Engineer: How can a binder cover a cluster of oily, aromatic side chains while satisfying the charged groups around it? That is the problem at this site on a bacterial nuclear transport factor 2 family protein.

The target sequence is: MNSQEGLEYIRGYFDDLFVKRNIDTLDDYLDKSYFDDDIGDPSVDHIQNSKEFLQNLFSCEPAINVEVLDAKVYDAVITAYLEWYKMNSNNRETIRKGVAIFVMNGKQIVKRHTFIYQSSEKVN

The starting binder, a nanobody, is: EVQLQASGGGLVQAGGSLRLSCAASRSFNGGDLSGWYRQAPGKQRELVASIFDEIDTFYPDSVKGRFAISRDNAENTVYLQMNSLKPEDTAVYYCNTATNNYTQFWGQGTQVTVSS

Analyst: Every structure and binding effect here is a computer prediction rather than a measurement. Numbering is sequential along each chain, with no antibody scheme. At the start, the binder's CDR1 and CDR3 loops meet over target F53, while CDR2 lies near target C60, E61 and I95. Each candidate is built on the current lead and compared with it.

Engineer: What happens with L33F in CDR1 and N101V in CDR3?

Analyst: Predicted affinity decreases sharply. Binder L33 rests against target F53, N56, L57 and C60, and binder N101 against target R112. The candidate cannot be placed reliably, so its contacts are unknown. The larger ring may crowd the helix, or valine may suit the arginine poorly. Neither mutation is kept.

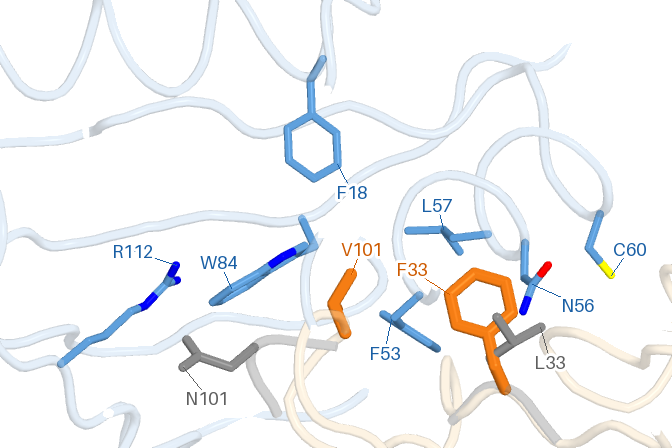
L33F and N101V overlaid on the earlier pose near target F53, L57 and R112, with old side chains gray, new ones orange and target residues blue. These views use one predicted model apiece and draw its polar contacts as dashes; the text counts only contacts that most of the models share.

Engineer: And D56F in CDR2 with N100I in CDR3?

Analyst: The pair is predicted to diminish binding greatly and is dropped. Binder D56 forms a salt bridge with target K86, despite the nearby negative charge of target E61, and binder N100 touches target I116. No dependable pose emerges afterward. Losing the bridge could contribute, but the mutations cannot be separated.

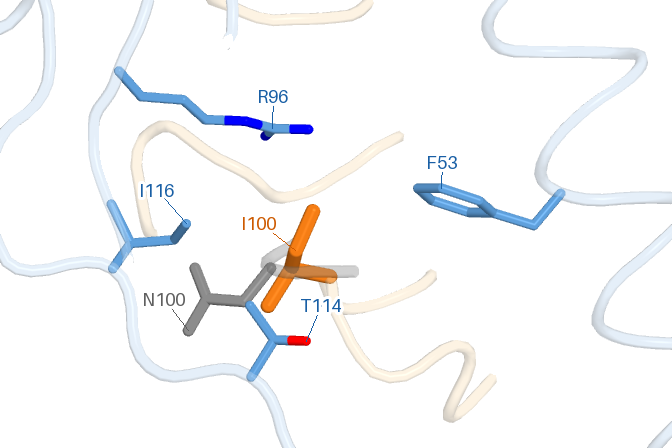
N100I beside target F53, R96, T114 and I116.

Engineer: What about D56W and N100F at the same positions?

Analyst: Predicted affinity again decreases steeply, so the starting design stays. The binding geometry is uncertain. Tryptophan cannot replace the charge pairing with target K86, and phenylalanine may be too bulky beside target I116.

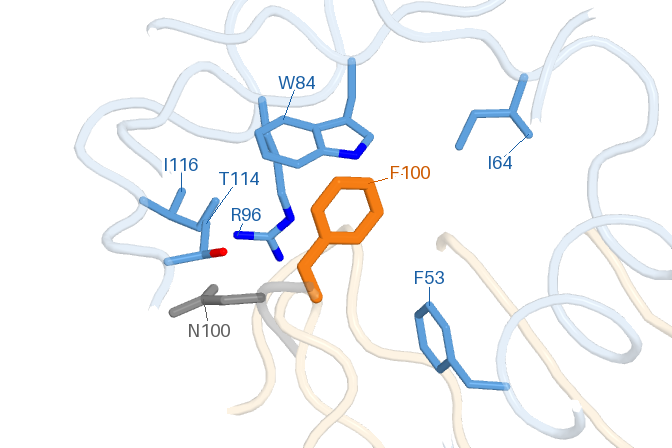
N100F among target W84, R96, T114 and I116.

Engineer: How does F58T in CDR2 fare?

Analyst: It is predicted to diminish binding severely and is discarded. Binder F58 lies against target S59 and C60, whereas the threonine candidate has no trustworthy placement. A short, branched side chain may give up that packing without supplying a substitute.

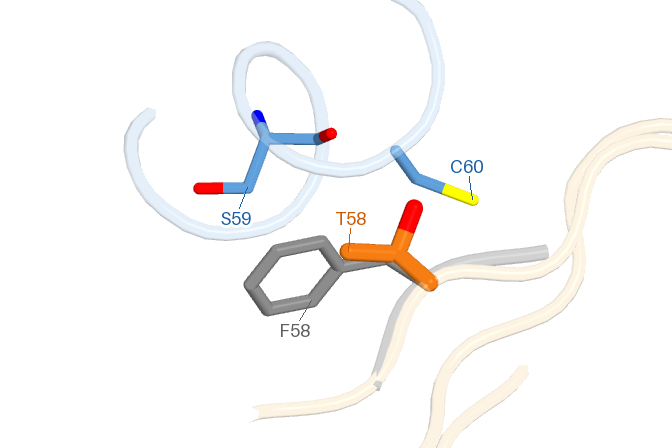
F58T overlaid on the earlier pose beside target S59 and C60.

Engineer: And F58N?

Analyst: Predicted affinity increases, making this the current lead. Asparagine trades the ring's packing for a hydrogen bond to the backbone of target C60, which its amide may reach more readily than threonine's hydroxyl. The binder also shifts: its N29 meets target H113 and bonds to the target T114 backbone, its F52 reaches target I64, and its G30 loses a backbone hydrogen bond to target R96. The benefit may partly reflect that repositioning.

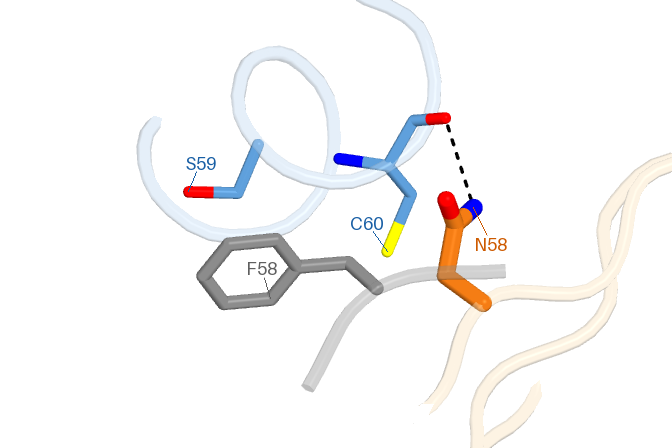
F58N beside target S59 and C60.

Engineer: What does D56S do?

Analyst: Predicted affinity decreases greatly, so D56 stays. Serine touches target C60 and replaces the repulsion from target E61 with a hydrogen bond, but gives up the salt bridge to target K86. The pose moves, and binder N29 and N58 lose their new hydrogen bonds. As with the earlier aromatic replacements, the result fits a role for the aspartate in positioning CDR2.

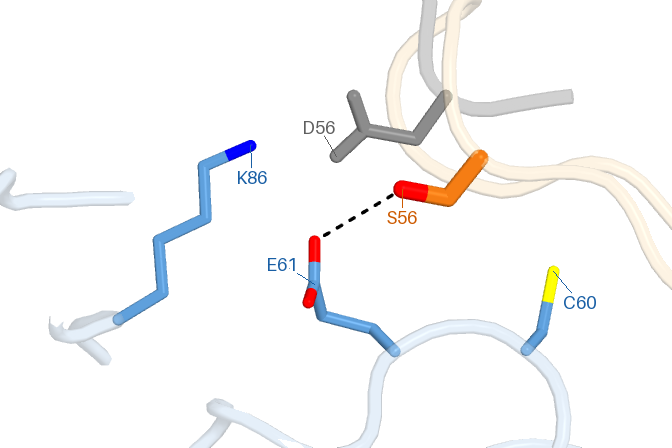
D56S with target C60, E61 and K86.

Engineer: How about F105R in CDR3?

Analyst: It is predicted to diminish binding substantially and is set aside. Binder F105 leans on target I39, and with arginine there is no convincing bound arrangement. A charged group is probably a poor partner for that hydrocarbon side chain.

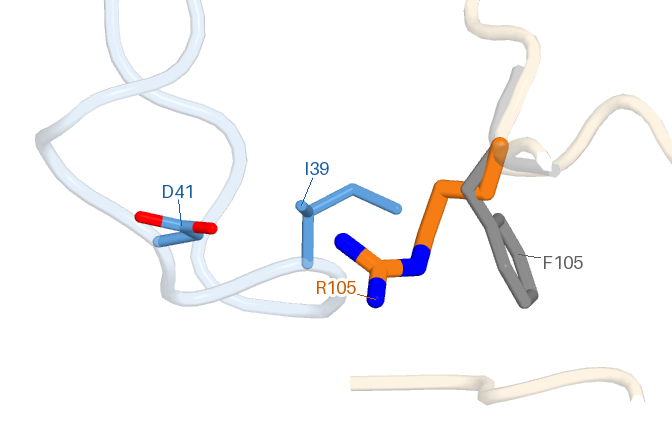
F105R overlaid on the earlier pose near target I39 and D41.

Engineer: What follows from D32N in CDR1?

Analyst: Predicted affinity is essentially unchanged, and the current lead stands. The neutral amide gives up a salt bridge with target R96 and settles against target F53. Elsewhere, binder N101 switches its hydrogen bond from the target R112 backbone to target H113, while binder N58 and T99 lose theirs to target C60 and D36. The charge at binder position 32 appears dispensable.

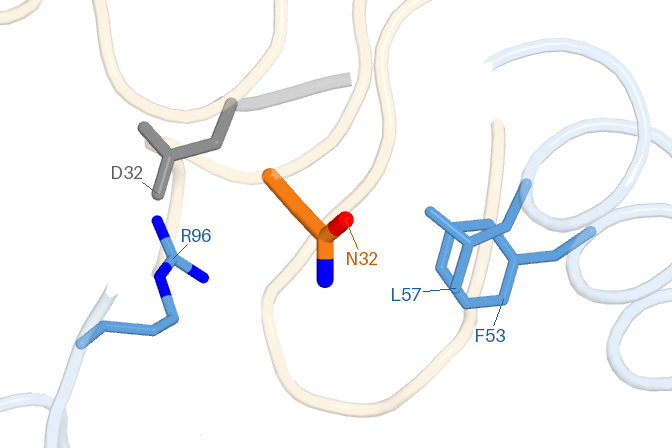
D32N near target F53, L57 and R96.

Engineer: And D53E in CDR2 with N96H in CDR3?

Analyst: Together they are predicted to diminish binding, so neither is kept. Binder E53 retains contact with target I95 and adds packing and a salt bridge with target R96. Binder residue 96 only grazes target N56 in either form. However, hydrogen bonds from binder Y37 to target N56 and binder T99 to target D36 disappear, perhaps outweighing the new bridge.

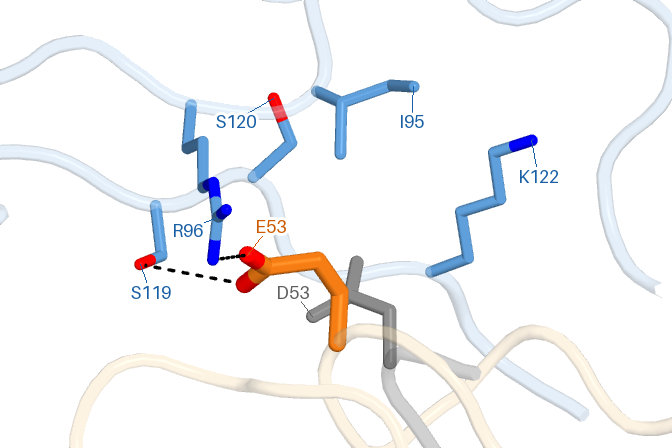
D53E near target I95, R96 and K122.

Engineer: What is the effect of Y102E in CDR3?

Analyst: Predicted affinity decreases drastically, and the current lead holds. Binder Y102 nestles among target F18, F53, L54 and R112, hydrogen bonds to target W84, and uses its backbone to bond to target S50. Glutamate leaves the pose unresolved, plausibly because it removes the ring and brings a charge into largely nonpolar surroundings.

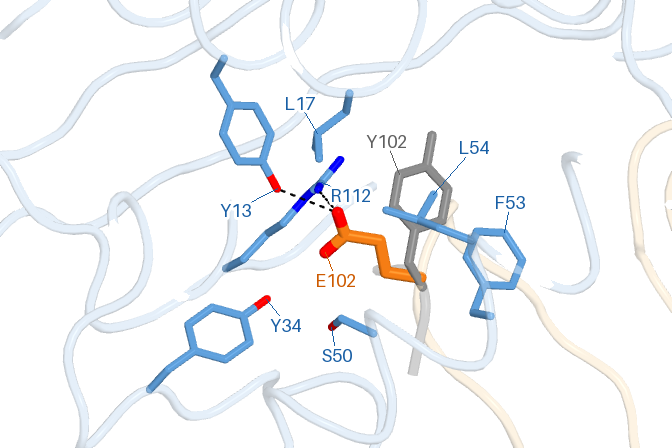
Y102E among target S50, F53, L54 and R112.

Engineer: How do its neighbours respond to T103N and Q104L?

Analyst: The pair is predicted to boost binding, and both join the current lead. Binder N103 keeps threonine's hydrogen bond to target D36 and adds one to target D38, while leaving target I39. Binder L104 preserves the backbone bond to target N49 and packing against target E52 and F53. It now rests on target N56, whose hydrogen bond passes from binder Q104 to binder N96.

Binder N101 also gains a bond to target H113, although binder N29 lets go of target H113 and T114, and binder D32 loses its salt bridge. Either better polar pairing or added nonpolar surface could explain the gain.

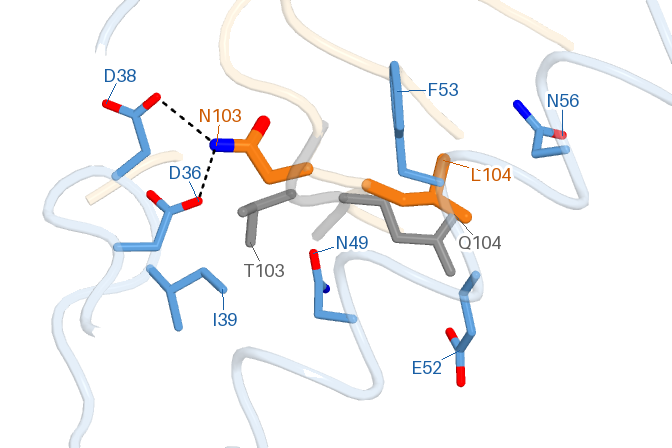
T103N and Q104L with target D36, D38, F53 and N56.

Engineer: What about A98H with N103T, both in CDR3?

Analyst: Predicted affinity decreases, so A98 and N103 remain. Histidine extends alanine's contact with target F53 to target N56 and L57, while threonine regains target I39 but loses the hydrogen bond to target D38. Binder N96, N101 and Y102 also lose hydrogen bonds. Extra packing may come at the expense of polar fit, though neither mutation can be blamed alone.

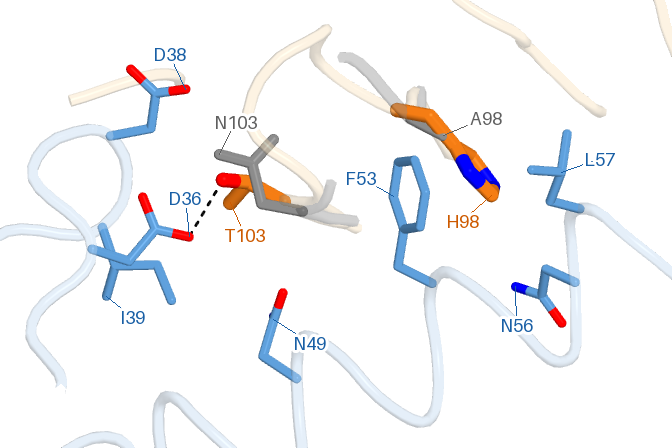
A98H and N103T near target D36, D38, F53 and L57.

Engineer: What does Y102V give?

Analyst: A large decrease in predicted affinity, so it is rejected. In the current lead, binder Y102 lies against target F53 and R112, with its backbone bonded to target S50. The valine candidate has no reliable placement. Valine is nonpolar but probably too short to fill the ring's space.

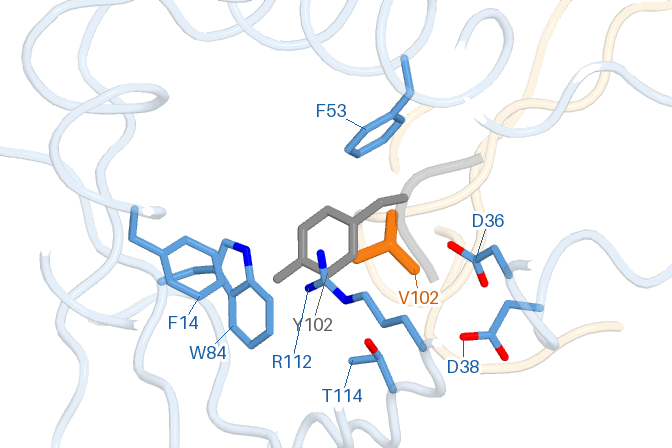
Y102V among target F14, F53, W84 and R112.

Engineer: And Y102F?

Analyst: This mutation is predicted to boost binding and is carried forward. Phenylalanine keeps tyrosine's contacts and adds target F14, F18 and L54. Removing the hydroxyl may let the ring sit more snugly in the oily pocket, a preference consistent with the glutamate and valine results. Elsewhere, binder D53 gains a salt bridge with target R96, and binder V2 and N100 meet target D38 and T114, respectively.

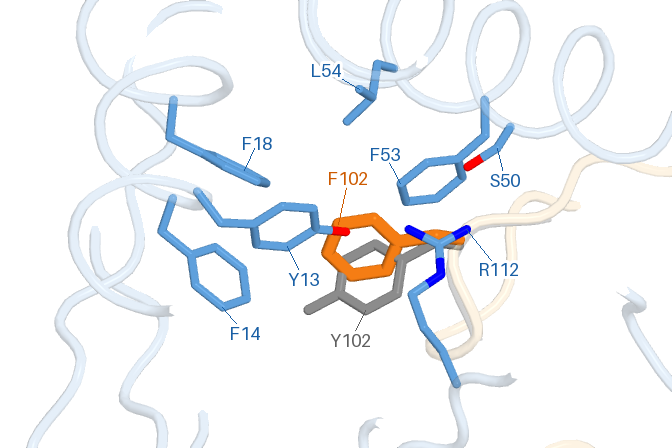
Y102F among target F14, F18, F53 and L54.

Engineer: How does D32I with N100A fare?

Analyst: Predicted affinity increases, and this candidate becomes the current lead. Binder D32 only brushes target R96, whereas isoleucine fits against target F53, W84 and R96. Binder A100 loses asparagine's hydrogen bond to target R96 but keeps the backbone bond to target T114 and packing against target T114 and I116. Binder F102 also reaches target W84, while binder N101 leaves target H113. Fuller coverage of the aromatic cluster is a plausible cause, but neither mutation is isolated.

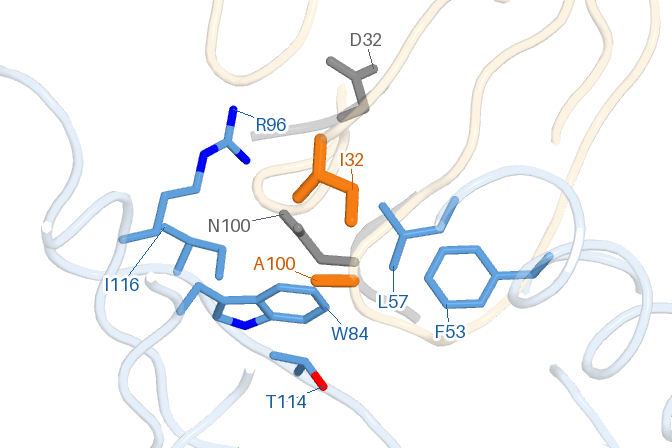
D32I and N100A with target F53, W84, R96 and T114.

Engineer: What about D53I in CDR2?

Analyst: Predicted affinity stays about level, so D53 is retained. Isoleucine still touches target I95 and R96, but loses the salt bridge to the latter and a hydrogen bond to target S120. Binder G31 and N103 lose hydrogen bonds too. Relief of the repulsion between binder R71 and target R96 may compensate, though the contacts do not settle it.

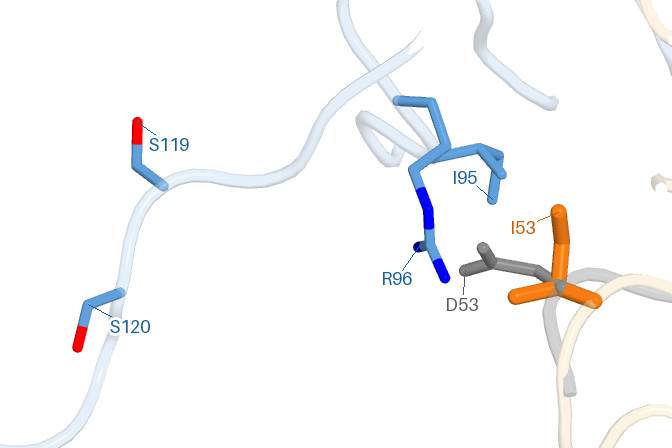
D53I near target I95, R96, S119 and S120.

Engineer: Which design comes out best overall?

Analyst: The one carrying D32I, F58N, N100A, Y102F, T103N and Q104L. Its predicted affinity is far above that of the start, and its interface is modelled with confidence.

Its sequence is: EVQLQASGGGLVQAGGSLRLSCAASRSFNGGILSGWYRQAPGKQRELVASIFDEIDTNYPDSVKGRFAISRDNAENTVYLQMNSLKPEDTAVYYCNTATANFNLFWGQGTQVTVSS

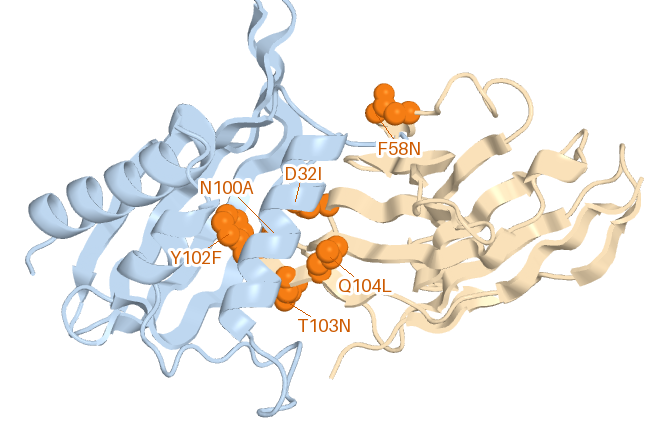
The final complex, with the target pale blue, the binder pale orange and side chains that differ from the start as orange spheres.

Engineer: So what does this target want from a binder?

Analyst: The predictions favor a nonpolar centre with specific polar contacts around it. Binder position 102 does best with phenylalanine among target F14, F18, F53, L54 and W84. Binder I32, A98 and L104 surround target F53, binder L33 covers target L57, and binder F105 covers target I39.

Around that centre, they favor aspartate at binder 56 for target K86, asparagine at binder 103 for target D36 and D38, and a small residue at binder 100 with its backbone bonded to target T114. Asparagine is also preferred at binder 58, although its bond to target C60 is not among the final contacts. The choices at binder 32, 33, 98, 100, 103 and 104 rest on paired mutations and are less certain.

The predictions argue against removing the ring at binder 102, putting arginine at 105, or giving up the charge at 56. Added bulk at binder 33, 98 or 100 also warrants caution. Salt bridges need judging individually: those to target R96 appear replaceable, while the one to target K86 appears worth protecting.